The starting design is a 123-residue nanobody directed at a transposase family protein, whose sequence here may represent a single domain. All structures and binding effects described below are computed, not measured.

Target sequence: MKSHQLLRCIFPDVLADYFDVVDIHESVSQFDFWLDERNFMEKSDHKLGTVSSYGFTSERVIQDFPLRGKAVYLHVRRRKWRDSSNGEIFTYSYDDLTAEGSRLSPEFVSFLKE

Starting nanobody: QVQLQESGGGLVQAGGSLRVSCAASGRTISDFYTAWFRQAPGKEREFLAAMVWGGLTLYGDSVRGRFTISRDYAKNSVDLQLDGLRPEDTAVYYCAAVDILGRIRNPESYDYWGQGTQVTVSS

The two are predicted to dock like this:
Amino acid sequence: MKSHQLLRCIFPDVLADYFDVVDIHESVSQFDFWLDERNFMEKSDHKLGTVSSYGFTSERVIQDFPLRGKAVYLHVRRRKWRDSSNGEIFTYSYDDLTAEGSRLSPEFVSFLKE
Amino acid sequence: QVQLQESGGGLVQAGGSLRVSCAASGRTISDFYTAWFRQAPGKEREFLAAMVWGGLTLYGDSVRGRFTISRDYAKNSVDLQLDGLRPEDTAVYYCAAVDILGRIRNPESYDYWGQGTQVTVSS
């Protein structure tokens, strides 16, 4: 629980709710964060029992607002899911959540709508 | 300059719990990044957990959900609670620190190291 609360202090709510920070690099000029989408659709919700994780999209690097005077780059991978009932492979849509999150960079909003 | 001293290692039965502590001297623990690693004989050092600015924590995949990193400001220490211990958790546990972090999971990013504390998990 602590990590989610701290993520909300640094990142928009959508990142805190749906993504894990899996690595960090800090240099004198910038921060780099690696973010993987959580496997939230496979968790114990029997309503979604036909959906399983099917790997990740290619990493996309997104510049976000500066932090502590340094540039911020987000290395983000969205998860692919497979629906066994029909064989479809898909990504999760965030369209309903982008207006409700905290301030997001235009580049990050574009990424979420892909 | 900071000096690190690990403590709290020992022998524990599988399924048991242990708390290891990394006491820092010379500087307050809020002024630098701290991580825990472990090394079993014949293996490379393995990243376990890190505490960075604002109390943000990261965990290695093999220990997520079982190990918990925390700060103890009264003792000026960064502690690692080890729960659900298994024989494969047997290793020397090392505390490490750095002022500016390269890659958080990479042992080469850390400038200061403790001497280590042995944790042995019997079946």
């Amino acid at each position: 629980m602590k990590s989610h609360q701290l993520l909300r202090c640094i990142f928009p709510d959508v990142l805190a709710d749906y993504f894990d920070v899996v690595d960090i690099h800090e240099s004198v000029s910038q921060f780099d964060f690696w973010l993987d989408e959580r496997n939230f659709m496979e968790k114990s919700d029997h309503k979604l029992g036909t959906v399983s994780s099917y790997g990740f999209t290619s990493e996309r690097v997104i510049q976000d607002f500066p932090l502590r005077g340094k540039a911020v780059y987000l290395h983000v991978r969205r998860r692919k899911w497979r629906d066994s009932s029909n064989g479809e492979i898909f990504t999760y849509s965030y369209d309903d959540l982008t207006a409700e999150g905290s301030r997001l960079s235009p580049e990050f909003v574009s990424f979420l709508k892909e | 300059q900071v000096q690190l001293q690990e403590s709290g290692g020992g022998l524990v039965q599988a399924g048991g719990s242990l708390r290891v502590s990394c006491a820092a001297s010379g500087r307050t623990i809020s002024d630098f990044y701290t991580a825990w690693f472990r090394q079993a004989p014949g293996k490379e050092r393995e990243f376990l957990a890190a505490m960075v600015w604002g109390g943000l924590t990261l965990y290695g995949d093999s220990v997520r959900g079982r190990f918990t990193i925390s700060r103890d400001y009264a003792k000026n220490s960064v502690d690692l609670q080890l729960d659900g211990l298994r024989p494969e958790d047997t290793a020397v546990y090392y505390c490490a620190a750095v002022d500016i972090l390269g890659r958080i999971r990479n042992p080469e990013s850390y400038d200061y190291w403790g001497q280590g504390t042995q944790v042995t998990v019997s079946s």

Residues are numbered sequentially along each chain, without an antibody numbering scheme. The binder's CDR3 lies along a target strand, pairing backbone to backbone with Glu26 through Leu101 and Gly102, and with Ile24 through Ile104. Its Arg103 forms a salt bridge with the target's Asp23, and its Arg105 hydrogen-bonds to the backbone of Val22. In CDR2, Leu58 rests on the same strand, Leu56 meets Leu7 of a target helix, and Trp53 lies against the target's Ile10, Phe31, Phe33 and Leu67. Tyr33 of CDR1 adds a hydrogen bond to Glu26.

Each variant is built on and compared with the reference, the best design up to that point. All substitutions are in the binder.

## Variant 1: G55I

G55I leaves predicted binding about the same. Gly55 in CDR2 only grazes the target's Leu6. Isoleucine could offer that helix more nonpolar surface, but the variant cannot be placed reliably, and the starting design remains the reference.

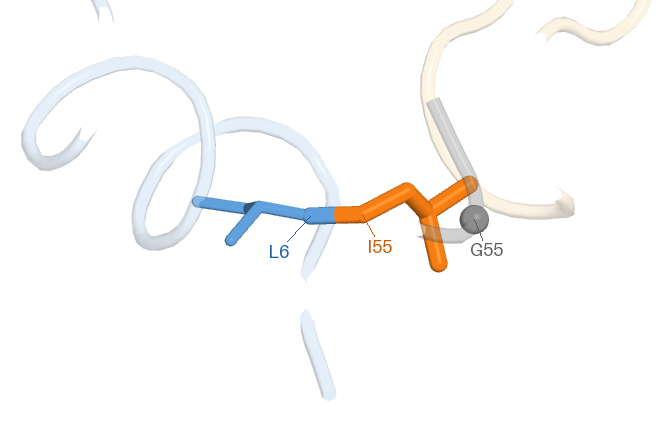
G55I beside the target's Leu6, with the old side chain in gray, the new one in orange and target residues in blue. Here and below, any dashes link polar atoms that lie close in one sampled model; only those that persist from model to model count as bonds in the text.

## Variant 2: G102L

G102L is predicted to bind worse. Gly102 makes a backbone hydrogen bond with the target's Glu26, and leucine may crowd this close approach or restrict the CDR3 turn. With no dependable model of the complex, both remain conjecture.

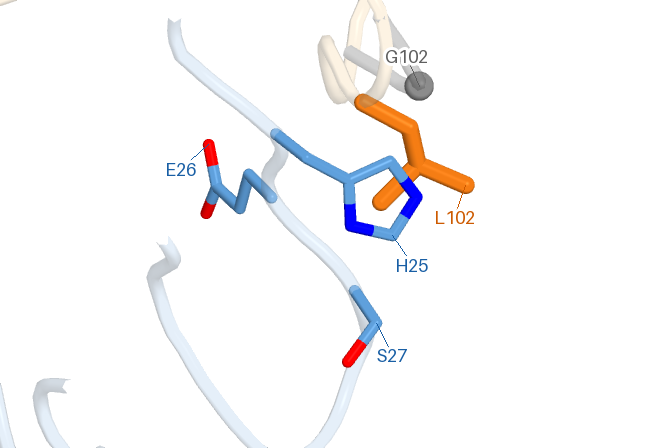
G102L, overlaid on the reference pose, with the target's His25, Glu26 and Ser27.

## Variant 3: L58Y, G102R, R105K

The combination of L58Y, G102R and R105K ranks lower. It enlarges two residues that sit against the target strand and replaces the arginine bonded to the backbone of Val22. The binding mode is unresolved, and no single substitution can be blamed.

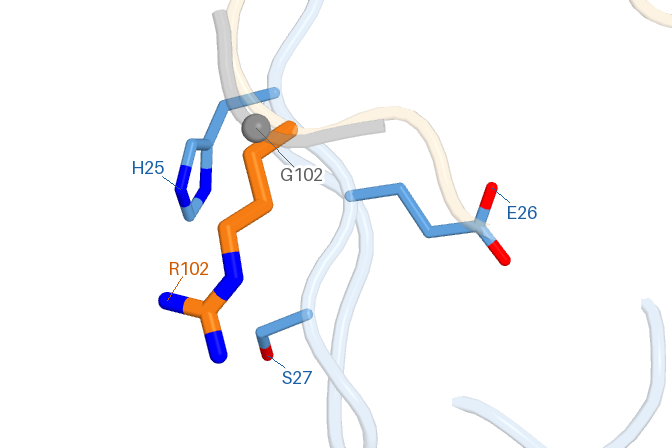
G102R, superimposed on the reference pose, near the target's His25, Glu26 and Ser27.

## Variant 4: T57I, L58E, R103K

With T57I, L58E and R103K, predicted binding is weaker. Thr57 has only marginal contact with the target's Ser3, and lysine keeps the charge that Arg103 presents to Asp23. Glu58, however, brings a negative charge to a largely nonpolar patch beside that aspartate. This is a plausible liability, although it is not isolated and the pose is uncertain.

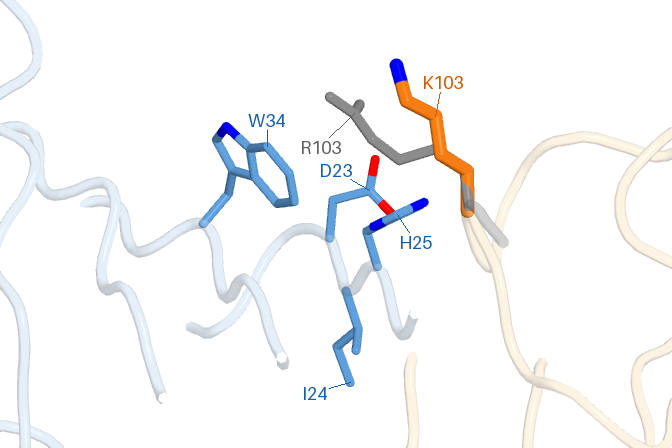
R103K, laid over the reference pose, with the target's Asp23, Ile24, His25 and Trp34.

## Variant 5: D99E

D99E is computed to be roughly neutral and is not kept. Asp99 in CDR3 has no persistent target contact, which may be why a longer acid matters little. The variant's own placement is unreliable.

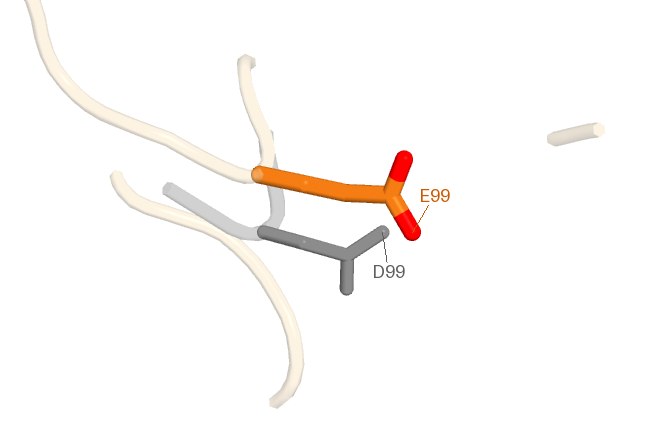
D99E, with no target residue near enough to be drawn.

## Variant 6: L58F

L58F is predicted to impair binding. Leu58 fits against the target strand from Val21 to Ile24. Phenylalanine is also hydrophobic, so its larger, rigid ring is the likelier problem, though no trustworthy pose confirms a clash.

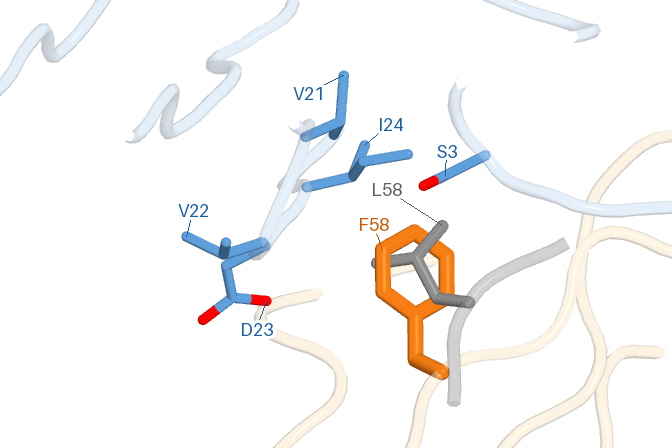
L58F with the target's Ser3 and the strand from Val21 to Ile24.

## Variant 7: R103S

R103S ranks about level with the reference, which stays in place. Arg103 pairs with the target's Asp23 and lies on His25 and Trp34, whereas serine merely brushes Asp23, Ile24 and His25. The backbone bond from the binder's Leu101 to Glu26 also disappears. The contacts do not explain why so little changes, but the salt bridge appears dispensable in this design.

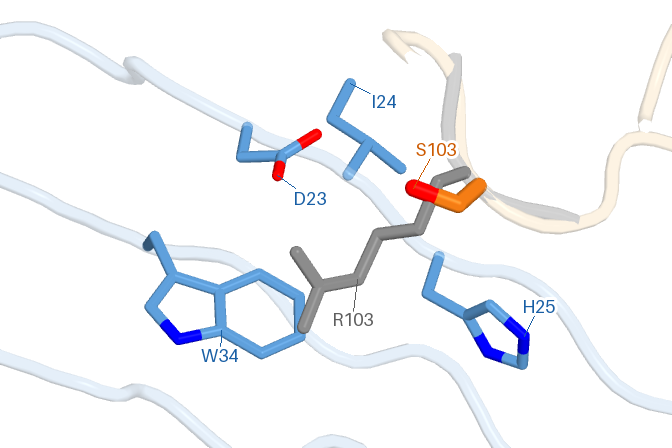
R103S among the target's Asp23, Ile24, His25 and Trp34.

## Variant 8: I104T

I104T is computed to be unfavorable. Ile104 lies against the target's Asp23 while its backbone pairs with Ile24. Threonine keeps the branched shape but is smaller and polar, suggesting that nonpolar bulk helps seat this residue. No settled pose is available to check this.

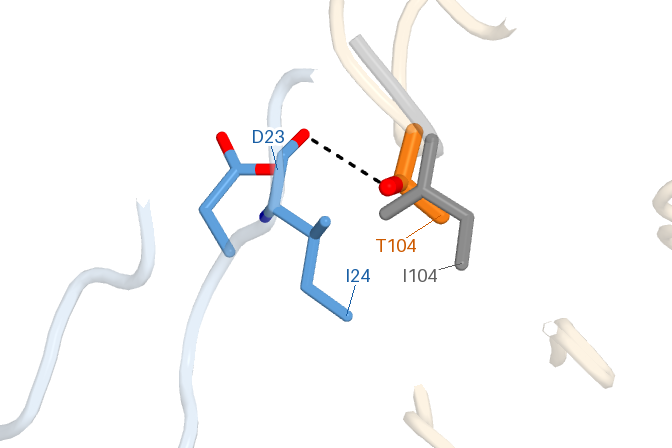
I104T next to the target's Asp23 and Ile24.

## Variant 9: Y33R

Y33R is predicted to bind worse. Tyr33 hydrogen-bonds to the target's Glu26, and arginine might seem a natural partner for that acid. The complex is poorly defined, but the ring may supply a shape that a flexible chain cannot, or the target's nearby Arg68 may repel the new charge.

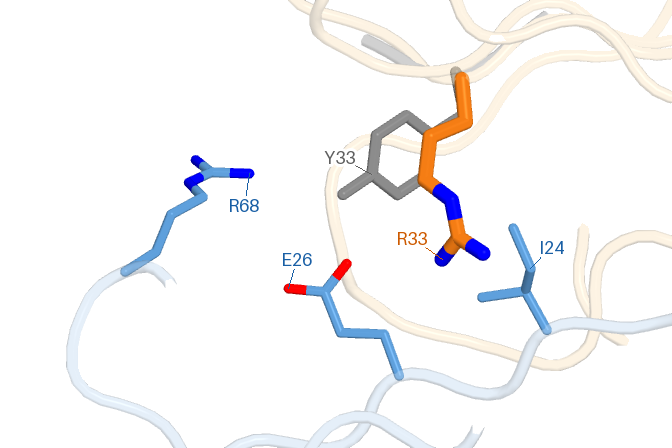
Y33R, overlaid on the reference pose, with the target's Ile24, Glu26 and Arg68.

## Variant 10: L101N

Predicted binding is weaker with L101N. Leu101 bonds to the target's Glu26 through its backbone, which asparagine could also do. An altered loop conformation is possible, but without a reliable pose the contacts offer no explanation.

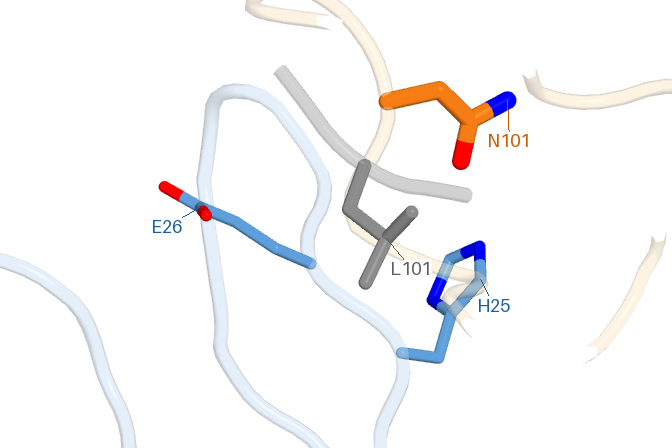
L101N, superimposed on the reference pose, beside the target's His25 and Glu26.

## Variant 11: G55I, L101T, R105I

Together, G55I, L101T and R105I are predicted to improve binding, and this variant becomes the reference. Ile55 now rests on the target's Leu6, and Thr101 retains the backbone bond with Glu26, although Gly102 loses its own. Ile105 gives up arginine's bond to Val22, stays against Asp23 and bonds to it through the binder's backbone.

Elsewhere, the binder's Val52 meets Ile24, the Thr57 backbone bonds to Ser3, and framework Arg64 forms a salt bridge with Asp20. These scattered gains suggest that the whole nanobody seats more closely. G55I alone was neutral, so the benefit probably requires at least one CDR3 substitution.

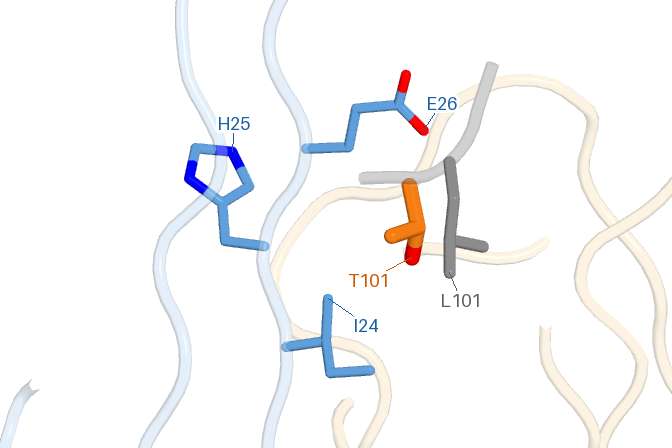
L101T with the target's Ile24, His25 and Glu26.

## Variant 12: T101V, I105R, S109D

The set T101V, I105R and S109D ranks lower. Val101 loses the backbone bond with the target's Glu26, Arg105 returns to Val22, and position 109 stays clear of the interface. Gly102 regains Glu26 and Leu56 reaches Val21, but the binder's links from Thr57 to Ser3, Arg64 to Asp20 and Ile104 to Asp23 vanish. This partial return to the starting arrangement hints that Thr101, Ile105 or both support the improved one.

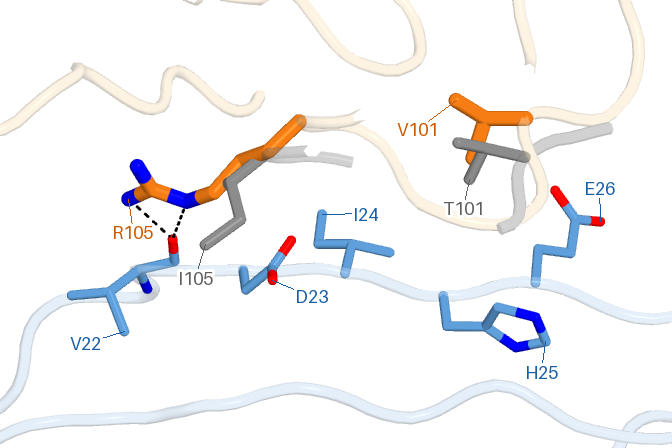
I105R and T101V along the target strand from Val22 to Glu26.

## Variant 13: I104L

I104L is computed to be favorable and is carried forward. Leucine preserves the backbone bonds to the target's Asp23 and Ile24, but its side chain lies only on Ile24, where isoleucine also pressed on Asp23. The binder's Trp53 meanwhile shifts from Leu67 to Leu6. Moving the branch point outward may keep nonpolar bulk on a nonpolar partner and away from the acid.

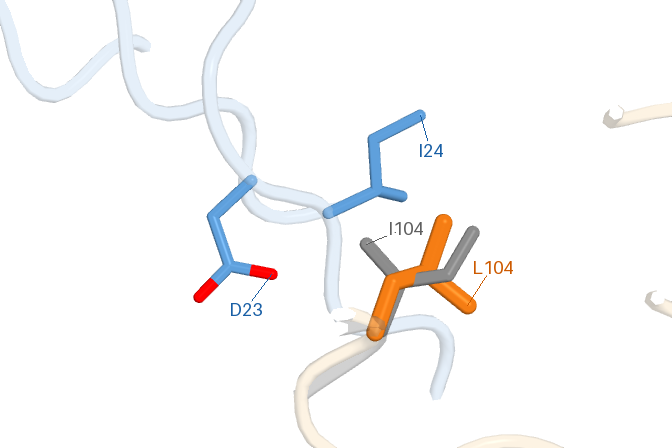
I104L against the target's Asp23 and Ile24.

## Variant 14: L58V

With L58V, predicted binding is stronger, giving a new reference. Valine keeps contact with the target's Val21, Val22 and Ile24 while withdrawing from Asp23. Taken with the decline for phenylalanine, this suggests a shallow site suited to a compact hydrophobic residue.

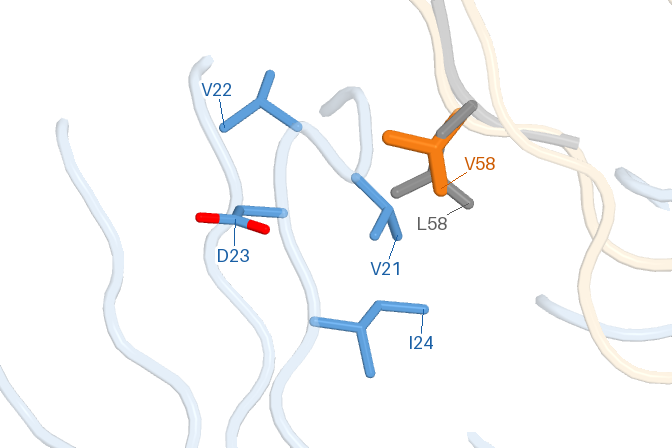
L58V facing the target's Val21, Val22, Asp23 and Ile24.

## Variant 15: I55F, L56W, T57S

Combining I55F, L56W and T57S is predicted to impair binding severely. Trp56 extends beyond the target's Leu7 to Leu6, Phe11, Val21, Ile24 and Phe33. However, Phe55 keeps Leu6 without reaching Met1 as isoleucine does, Ser57 loses threonine's hydrogen bonds and packing with Ser3, and the binder's Trp53 leaves Leu6. The larger rings may displace CDR2 from the helix, although serine could share responsibility.

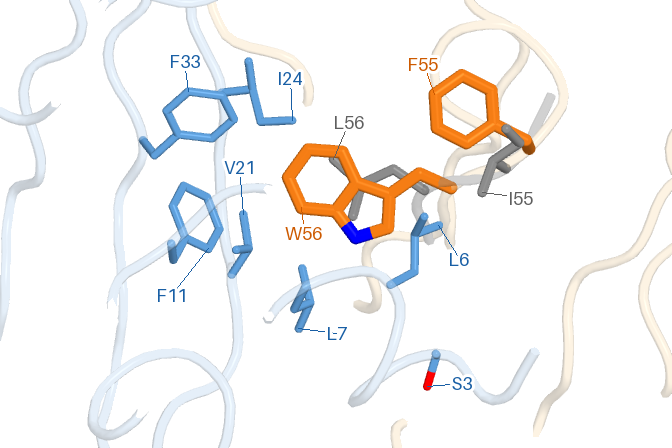
L56W and I55F with the target's Ser3, Leu6, Leu7, Phe11, Val21, Ile24 and Phe33.

## Variant 16: T57S, G102P, L104I

The variant carrying T57S, G102P and L104I ranks lower. Pro102 gains a backbone hydrogen bond to the target's His25, but Ser57 retains only a faint contact with Ser3. Ile104 again leans on Asp23, and the binder's Trp53 loses Leu6. Undoing I104L probably contributes, and the weakened hold on Ser3 may add to the cost.

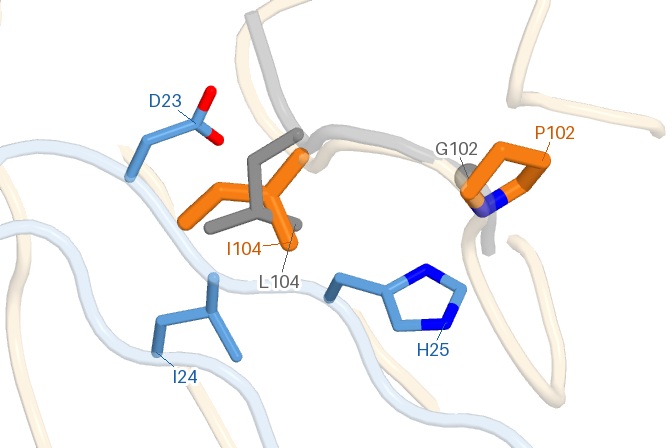
L104I and G102P beside the target's Asp23, Ile24 and His25.

## Variant 17: L56F, T57K, L104E

L56F, T57K and L104E together are predicted to bind far worse. The nanobody adopts a different pose: Phe56 leaves the target's Leu7 for Met41, Leu48 and Tyr92, Lys57 exchanges Ser3 for a salt bridge with Asp96, and Glu104 has no lasting contact. An acid beside Asp23 and Ile24 plausibly disfavors the original site, but both CDR2 contacts with the helix change as well.

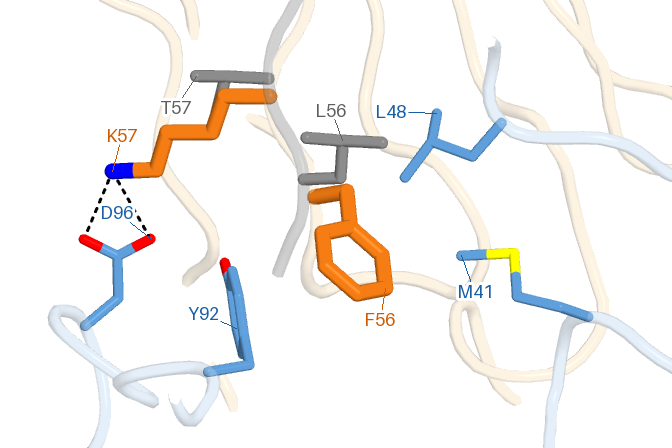
L56F and T57K near the target's Met41, Leu48, Tyr92 and Asp96, with the previous binder laid onto the new pose.

## Variant 18: Y33W, T101I, R103Y

Predicted binding is much weaker with Y33W, T101I and R103Y. Trp33 lies on the target's Ile24 and Glu26 but lacks tyrosine's hydrogen bond. Ile101 settles on Ile24, which threonine only skims, and Tyr103 rests on His25 and Trp34 without the salt bridge to Asp23. The binder's Thr57 also loses its bonds to Ser3, and Trp53 leaves Leu6. Since R103S was tolerated earlier, added bulk shifting the binder may matter more than the lost charge.

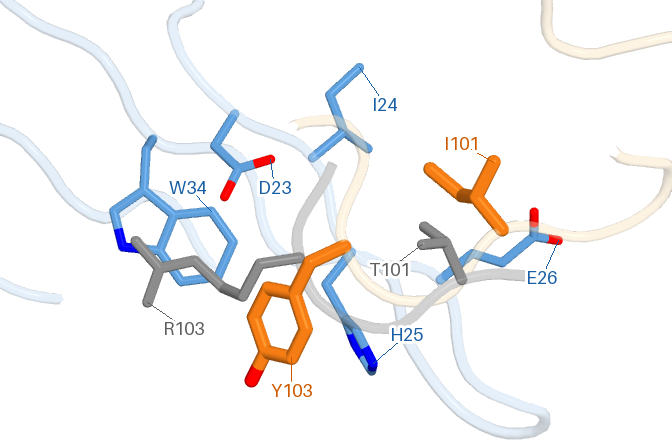
R103Y and T101I with the target's Asp23 to Glu26 and Trp34.

## Variant 19: T57L, I100T, R103P

The combination of T57L, I100T and R103P is computed to be highly unfavorable. It removes the hydroxyl beside the target's Ser3, shrinks the side chain resting on Glu26, and replaces the partner of Asp23 with proline. Proline could distort the strand pairing of CDR3, but the complex cannot be modelled with confidence and the effects are inseparable.

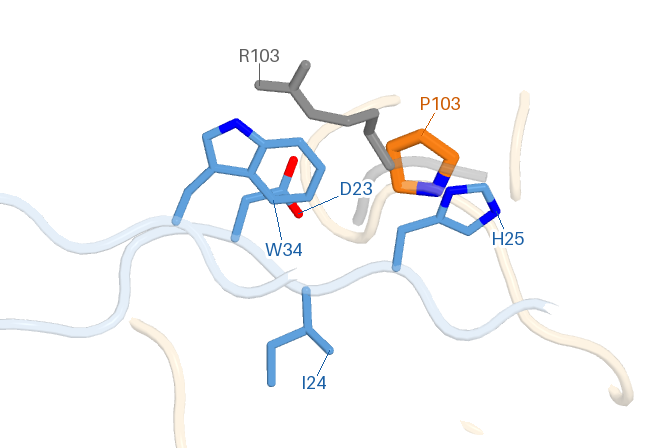
R103P near the target's Asp23, Ile24, His25 and Trp34.

## The resulting design and the target's preferences

Variant 14 is the best design overall. It carries G55I, L58V, L101T, I104L and R105I, has a confidently modelled interface, and is predicted to bind far better than the starting nanobody.

Final sequence: QVQLQESGGGLVQAGGSLRVSCAASGRTISDFYTAWFRQAPGKEREFLAAMVWGILTVYGDSVRGRFTISRDYAKNSVDLQLDGLRPEDTAVYYCAAVDITGRLINPESYDYWGQGTQVTVSS

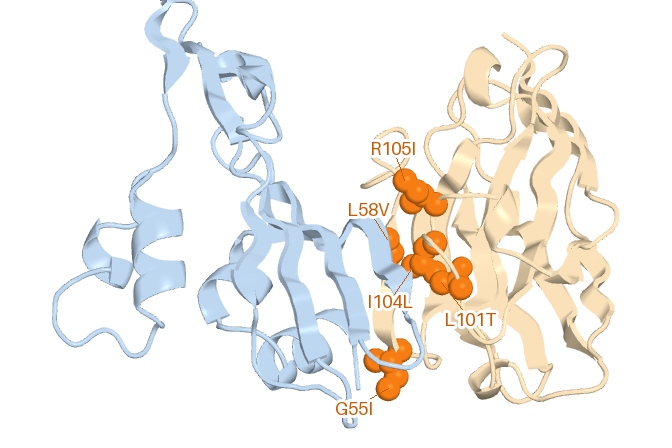
The final complex, with the target in pale blue, the binder in pale orange and side chains that differ from the start as orange spheres.

The predictions favor a binder that holds both the target strand from Asp20 to Glu26 and the helix bearing Ser3, Leu6 and Leu7. Along the strand, binder positions 104 and 105 supply backbone hydrogen bonds, while Val52, Val58 and Leu104 cover the target's Ile24. The clearest preferences are for a small hydrophobic residue at 58 and leucine at 104. The binder's Tyr33 and Ile100 flank Glu26, and Arg64 and Arg103 pair with Asp20 and Asp23, although Arg103 was replaceable in the starting design. At the helix, the favored arrangement has nonpolar Trp53, Ile55 and Leu56, with Thr57 hydrogen-bonding to Ser3. Ile55, Thr101 and Ile105 are supported only as a group.

Single substitutions argue against phenylalanine at binder position 58, threonine at 104, leucine at 102, asparagine at 101 and arginine at 33. Combined substitutions suggest, less firmly, avoiding aromatic rings at 55 and 56, acids at 58 and 104, proline at 103 and any replacement of Thr57. Overall, the predictions favor modest side chains that preserve both the strand pairing and the helix contact over larger ones that add local contacts at their expense.